The target was a bacterial nucleoside 2-deoxyribosyltransferase, an enzyme that moves deoxyribose between nucleobases.

Target sequence: MESESNRRRLYFAAPLFCEAELDFNRRARDVLTSTFDVYLPQEEGGLLREMMRDGVPAQDAARLVFQRDLEALRTCSVLLISLDGRTIDEGAAVELGFAYALGKPCYGLQTDARRMLPIGNNPMIDCALRRVFRSLEELRSWAQSGGD

A 67-residue minibinder addressed a largely helical site on it through helices 1 and 3.

Starting binder: SNPYKSVLKRLKRKVAEKLAEGGDDGVSPEEMKARLKKFQKAMRKAEKTGSDRDAVKALEAAEEIIN

Predicted starting complex, target first:
Amino acid sequence: MESESNRRRLYFAAPLFCEAELDFNRRARDVLTSTFDVYLPQEEGGLLREMMRDGVPAQDAARLVFQRDLEALRTCSVLLISLDGRTIDEGAAVELGFAYALGKPCYGLQTDARRMLPIGNNPMIDCALRRVFRSLEELRSWAQSGGD
Amino acid sequence: SNPYKSVLKRLKRKVAEKLAEGGDDGVSPEEMKARLKKFQKAMRKAEKTGSDRDAVKALEAAEEIIN
Repeated sequence: MESESNRRRLYFAAPLFCEAELDFNRRARDVLTSTFDVYLPQEEGGLLREMMRDGVPAQDAARLVFQRDLEALRTCSVLLISLDGRTIDEGAAVELGFAYALGKPCYGLQTDARRMLPIGNNPMIDCALRRVFRSLEELRSWAQSGGD
Repeated sequence: SNPYKSVLKRLKRKVAEKLAEGGDDGVSPEEMKARLKKFQKAMRKAEKTGSDRDAVKALEAAEEIIN
């Protein structure tokens, strides 16, 4: 069995503004860990948050968070975006744009039925995606088959 | 000037506070010495250049010591 050091790095772009989103993102990460080393932005930046509580200007900390996430995008092998919600998260959409322009394979996860329209999502998002998974079960099957 | 000056100062303080607590995790003295050397090098470069990448490297090196 190959070690965890051989797993490709996956950037998970998703909304992270409520407990339901945070919990869902962890569940999606858990589905992927057999194949991928998952970069989950919500779990990065504990030290920076502590520093902000201690008086570092939020603007200065935000600049560093942005640059750290951008470095993770530059070094990842694949991007997965969560498309769930009444609107697609604007930060996640920007991250998708960066990853696509950098030549990274990009995939979507859309479990939210509210926006499953015949025309699909905004073309700037849909056309950047190689495939959109409709459930965590589909995502798991893709990851277990090698995540290609 | 360096846009990360205030953040880098705080990083130095946080690392110093962690080291003053002593070796309370499972990290060997040799490993901690290596992490500190890496952090000091990354910090000097970030202070000199003010670049985004160097500041991220200094942050990451600090996290290896603190987390």

The target site combined nonpolar residues (L47, M51, V56, L64) with acidic (E50, D54, D60), basic (R63, R68) and neutral polar ones (Q67). Nothing here was measured: every structure and every effect on binding is a prediction.

## Design 1: R10P + E63Y

The predicted consequence of R10P + E63Y was weakened binding. Binder R10 had lain against target M51, D54 and V56, hydrogen-bonding to the D54 backbone, while binder E63 had paired with target R68. Proline lacks that reach and tyrosine that charge, so either could have contributed. The variant could not be placed reliably.

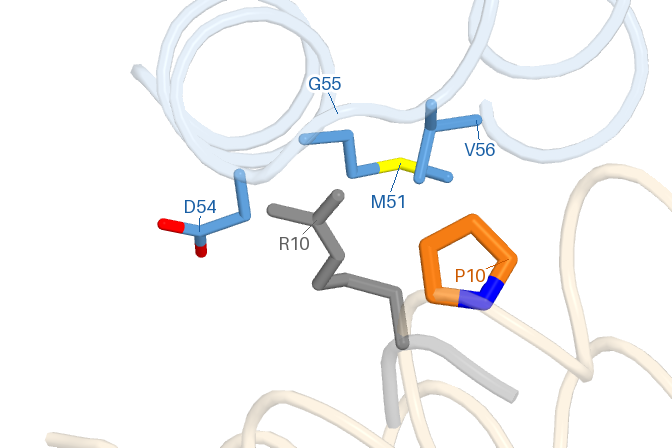
R10P beside target M51, D54 and V56, with the old side chain gray, the new one orange and target residues blue. Throughout, dashed lines are the polar contacts of just the one model drawn; only those that persist from model to model count as bonds in the text.

## Design 2: L11A + L59R + E63K

Introducing L11A + L59R + E63K sharply lowered predicted affinity, leaving no dependable pose. Binder L11 had touched target L47 and M51, and binder L59 target L48, L64 and R68. The mutations removed nonpolar surface and placed two positive charges near target R68, plausibly causing repulsion.

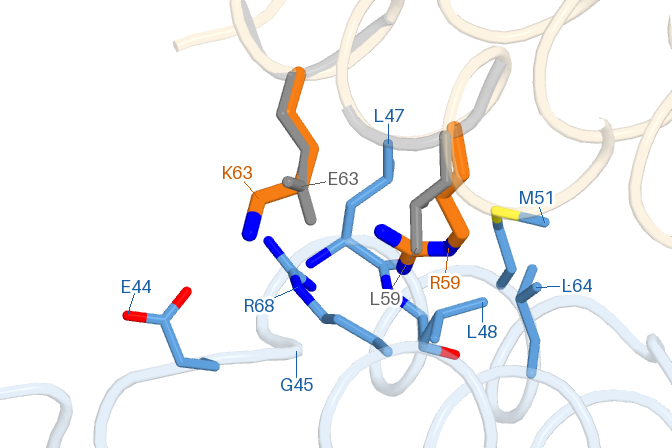
L59R and E63K, overlaid on the earlier pose, near target L47, L48, L64 and R68.

## Design 3: S6W + L59I + E63K

In modelled binding, the S6W + L59I + E63K variant was severely impaired, and its placement was uncertain. Tryptophan replaced a serine that had hydrogen-bonded to target D60, isoleucine reshaped a packing residue, and lysine again reversed the charge facing target R68. Their effects could not be separated.

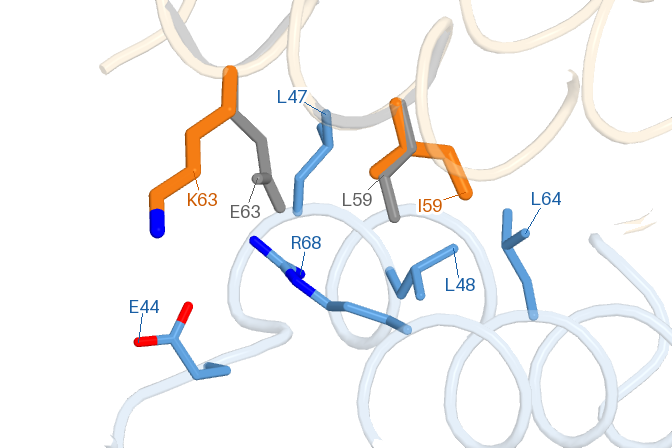
L59I and E63K, overlaid on the earlier pose, near target L47, L48, L64 and R68.

## Design 4: Y4L + K14S + E63T

Y4L + K14S + E63T greatly weakened predicted binding. Binder Y4 had hydrogen-bonded to target R63, K14 had formed salt bridges with target E50 and D54, and E63 one with target R68. Stripping these polar groups together may explain why no credible complex emerged.

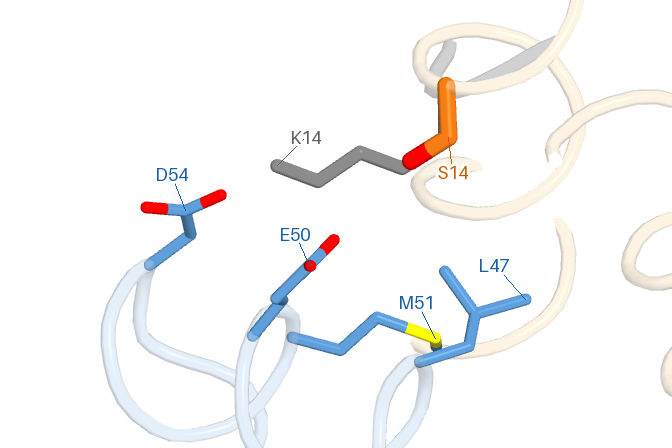
K14S beside target L47, E50, M51 and D54.

## Design 5: L59D

Introducing L59D raised the binder's predicted affinity. The aspartate, on helix 3, gave up leucine's contact with target L48 but kept L64 and R68, adding a salt bridge to the latter. On helix 1, binder R10 and R13 gained salt bridges to target E50 and D54 respectively, while binder L11 lost its packing. The added charge pairing apparently outweighed the lost nonpolar contact, and this became the working design.

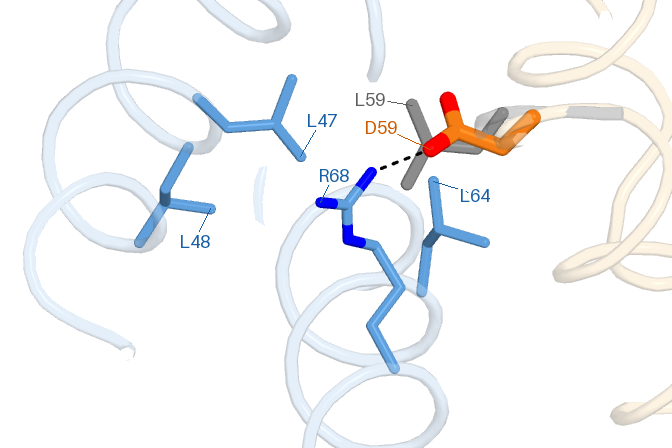
L59D among target L47, L48, L64 and R68.

## Design 6: R10W + I66R

Computed binding of the R10W + I66R variant was heavily impaired. Tryptophan removed the salt bridges from binder R10 to target E50 and D54, while arginine replaced an isoleucine that by now made no stable contact. Without a trustworthy pose, the new side chains' interactions remained unknown.

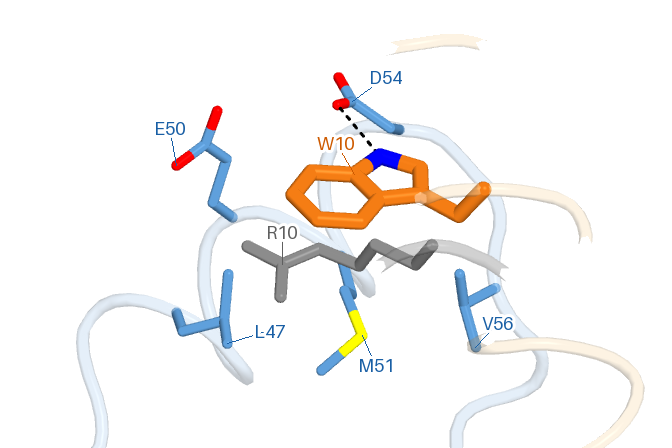
R10W beside target E50, M51, D54 and V56.

## Design 7: R13F + K14H + V56D

The predicted result of R13F + K14H + V56D was much weaker binding, with no well-defined pose. Binder R13 and K14 had both paired with target D54, and their replacements were largely uncharged. Aspartate also put a charge where binder V56 had rested against target Q67 and R68. Any of these could have been costly.

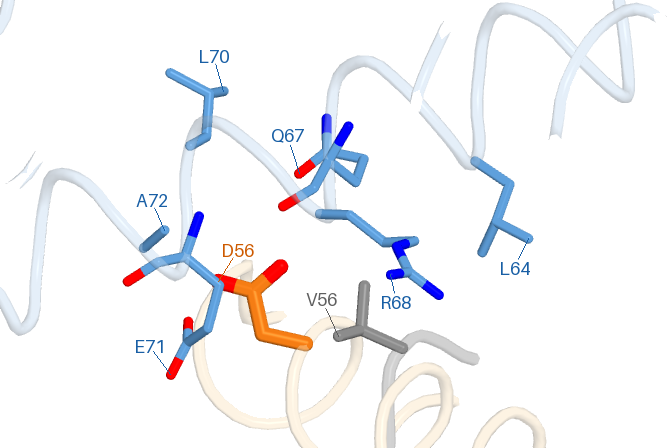
V56D, overlaid on the earlier pose, near target Q67, R68 and E71.

## Design 8: V56I + D59E

Introducing V56I + D59E cut predicted affinity steeply. Isoleucine retained the contacts with target Q67 and R68, and glutamate kept the R68 salt bridge while reaching target L48. Binder L11 regained its packing, but binder R10 and R13 lost their bridges to target E50 and D54. The slightly larger side chains may have shifted the binder's seating.

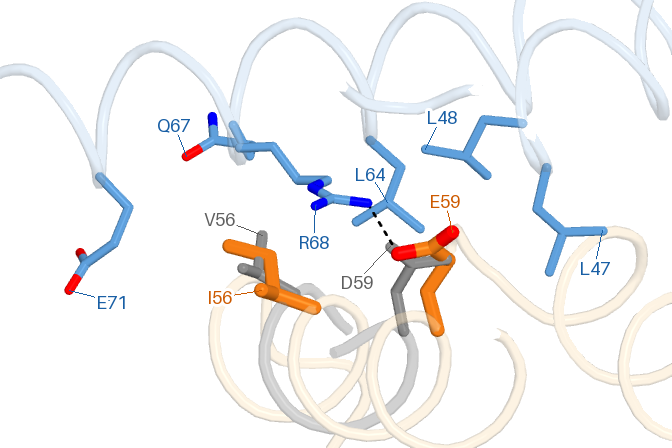
V56I and D59E near target L48, L64, Q67 and R68.

## Design 9: P3S + S6P + D59I

The P3S + S6P + D59I variant was impaired in predicted binding. Binder position 3 lost its packing and backbone hydrogen bond with target R63, while the new P6 met target P57. Isoleucine touched target L48 and L64 but could not pair with R68, and the same two helix 1 bridges disappeared. The new packing seemingly did not repay these losses.

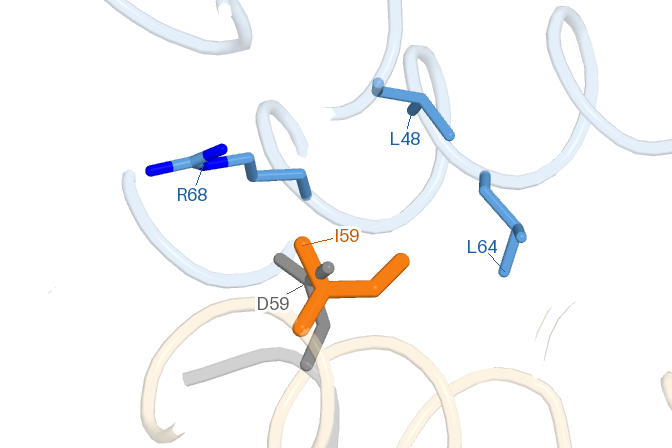
D59I beside target L48, L64 and R68.

## Design 10: R10W

R10W alone weakened predicted binding drastically, and the complex could not be modelled with confidence. The arginine had combined packing on target M51 and V56 with bridges to E50 and D54. In this background, an indole ring apparently could not substitute for both.

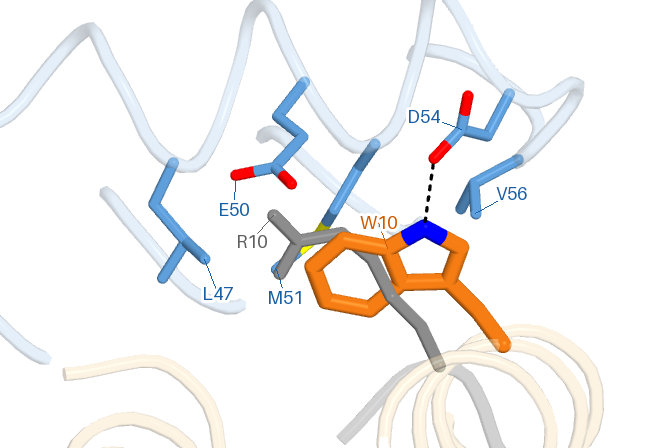
R10W near target L47, E50, M51, D54 and V56.

## Design 11: S6P

Introducing S6P alone lowered predicted affinity substantially. The binder's serine had only grazed the target around G55 to D60, whereas proline packed against P57. That contact does not explain the decline, although proline also constrains the backbone near the start of helix 1.

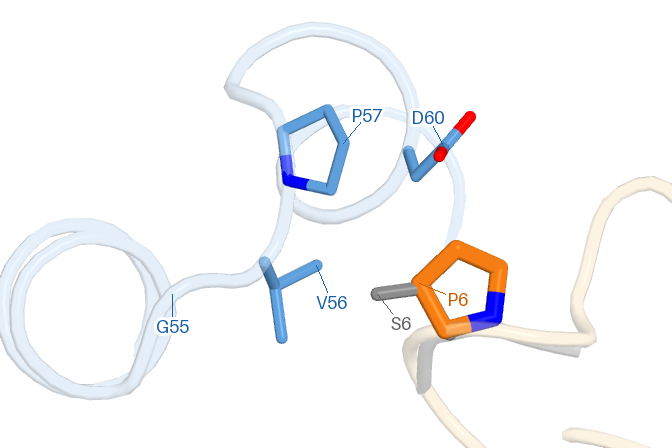
S6P beside target G55, V56, P57 and D60.

## Design 12: P3K

Modelled binding of the P3K variant was impaired. Lysine, in the binder's opening loop, still touched target R63 but lost proline's backbone hydrogen bond to it. Despite some added contacts elsewhere, the bridges from binder R10 to target E50 and from binder R13 to target D54 also vanished. A flexible, positive residue probably suited the neighboring arginine less well.

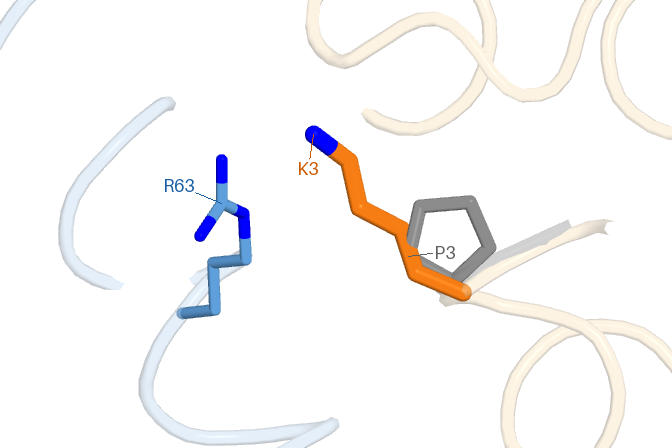
P3K beside target R63.

## Design 13: S6P + R10W + I66R

The predicted consequence of S6P + R10W + I66R was strengthened binding. Binder P6 packed on target P57, and W10 spread across target L47, E50, M51, D54 and V56, hydrogen-bonding to D54. Binder R66 reached from helix 3 to target E50, supplying a salt bridge that R10 had formerly made.

S6P, R10W and R10W + I66R had each fared far worse, so the effects were not additive. Perhaps proline seated helix 1 in a way that suited the ring while R66 took over the charge pairing. All three were carried into the working design.

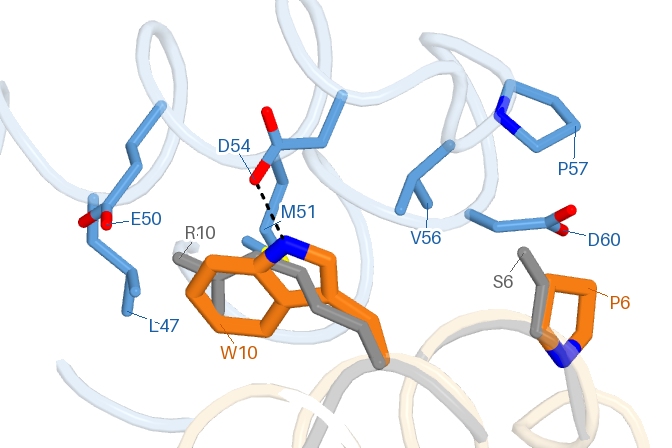
R10W and S6P near target L47, E50, M51, D54, V56 and P57.

## Design 14: Y4M + W10F

Introducing Y4M + W10F markedly lowered predicted affinity. Methionine still met target R63 and L64, and phenylalanine touched the same residues as tryptophan but could not hydrogen-bond to target D54. Binder R53 also came close to target R74, a like charge. The lost bond, the repulsion or the missing tyrosine ring could each have mattered.

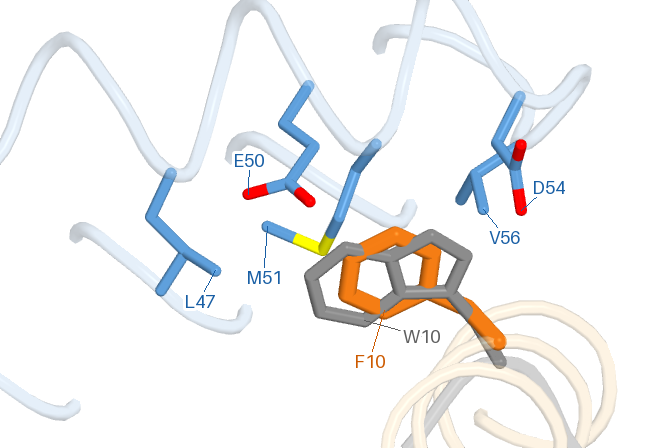
W10F beside target L47, E50, M51, D54 and V56.

## Design 15: P3R + D52N + E63A

In predicted binding, the P3R + D52N + E63A variant was strongly impaired and had no reliable pose. Arginine replaced the proline beside target R63, asparagine neutralized the hydrogen-bond partner of target Q67, and alanine removed a bridge to target R68. Each made the binder more positive opposite a basic surface, a likely liability.

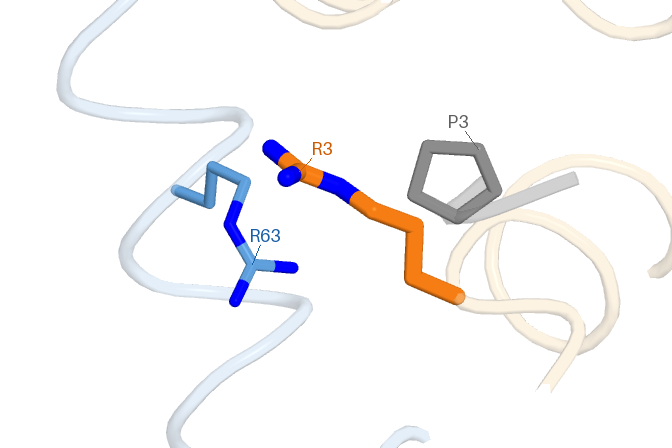
P3R beside target R63.

## Design 16: L11M + D59L

L11M + D59L strengthened predicted binding. Binder L11 had lacked a lasting contact, whereas flexible methionine reached target L64. The restored L59 gave up the salt bridge to target R68 but packed on L47, L64 and R68, and binder R13 traded its bridge with target D54 for a hydrogen bond to that residue's backbone. Nonpolar packing around L64 seemingly paid off in this background, though neither mutation was isolated. Both were kept.

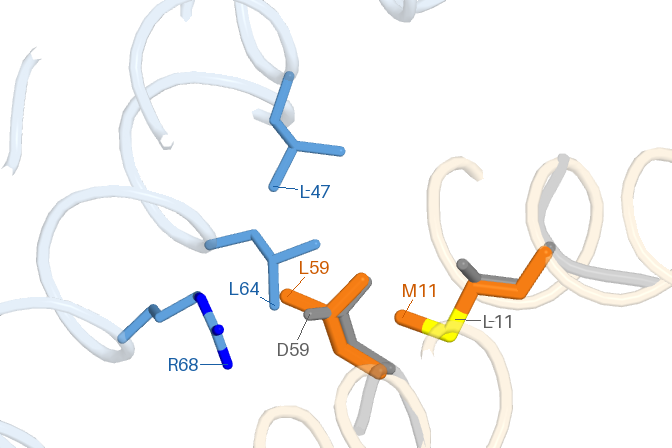
D59L and L11M near target L47, L64 and R68.

## The resulting binder

Design 16 was the best overall, with a confidently modelled interface and far stronger predicted binding than the start. It retained S6P, R10W, L11M and I66R, with position 59 back at leucine.

Final binder: SNPYKPVLKWMKRKVAEKLAEGGDDGVSPEEMKARLKKFQKAMRKAEKTGSDRDAVKALEAAEEIRN

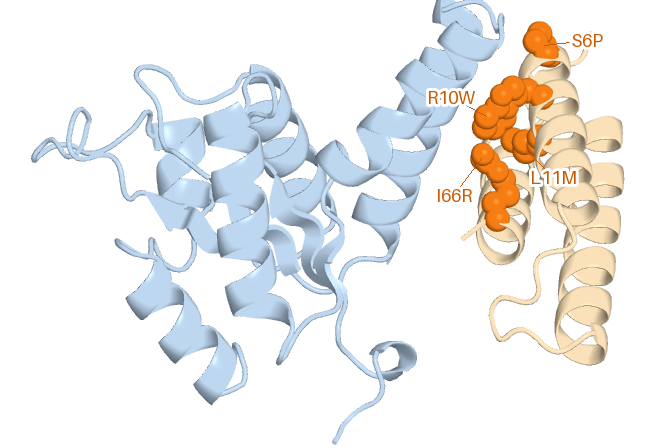
The final complex, with the target pale blue, the binder pale orange and side chains that differ from the start as orange spheres.

## What the predictions favored

The predictions favored a nonpolar core bordered by complementary charges. Binder W10 covered target L47, M51 and V56 and hydrogen-bonded to D54, but helped only alongside P6 and R66. Binder Y4, V7, M11 and L59 gathered around target L64, and binder V56 rested on target Q67, R68 and E71. Position 59 accepted aspartate or leucine, depending on the background.

At the edges, the favored arrangement set basic binder residues R13, K14 and R66 toward target E50 and D54, acidic E63 toward target R68, and D52 toward target Q67. Binder position 3 was best left as proline.

The predictions disfavored positive charge near target R63 or R68, leaving E50 and D54 with fewer partners, and enlarging binder positions 56 and 59 together. Most of that evidence came from combined mutations, so it applies more securely to the combinations than to any single residue.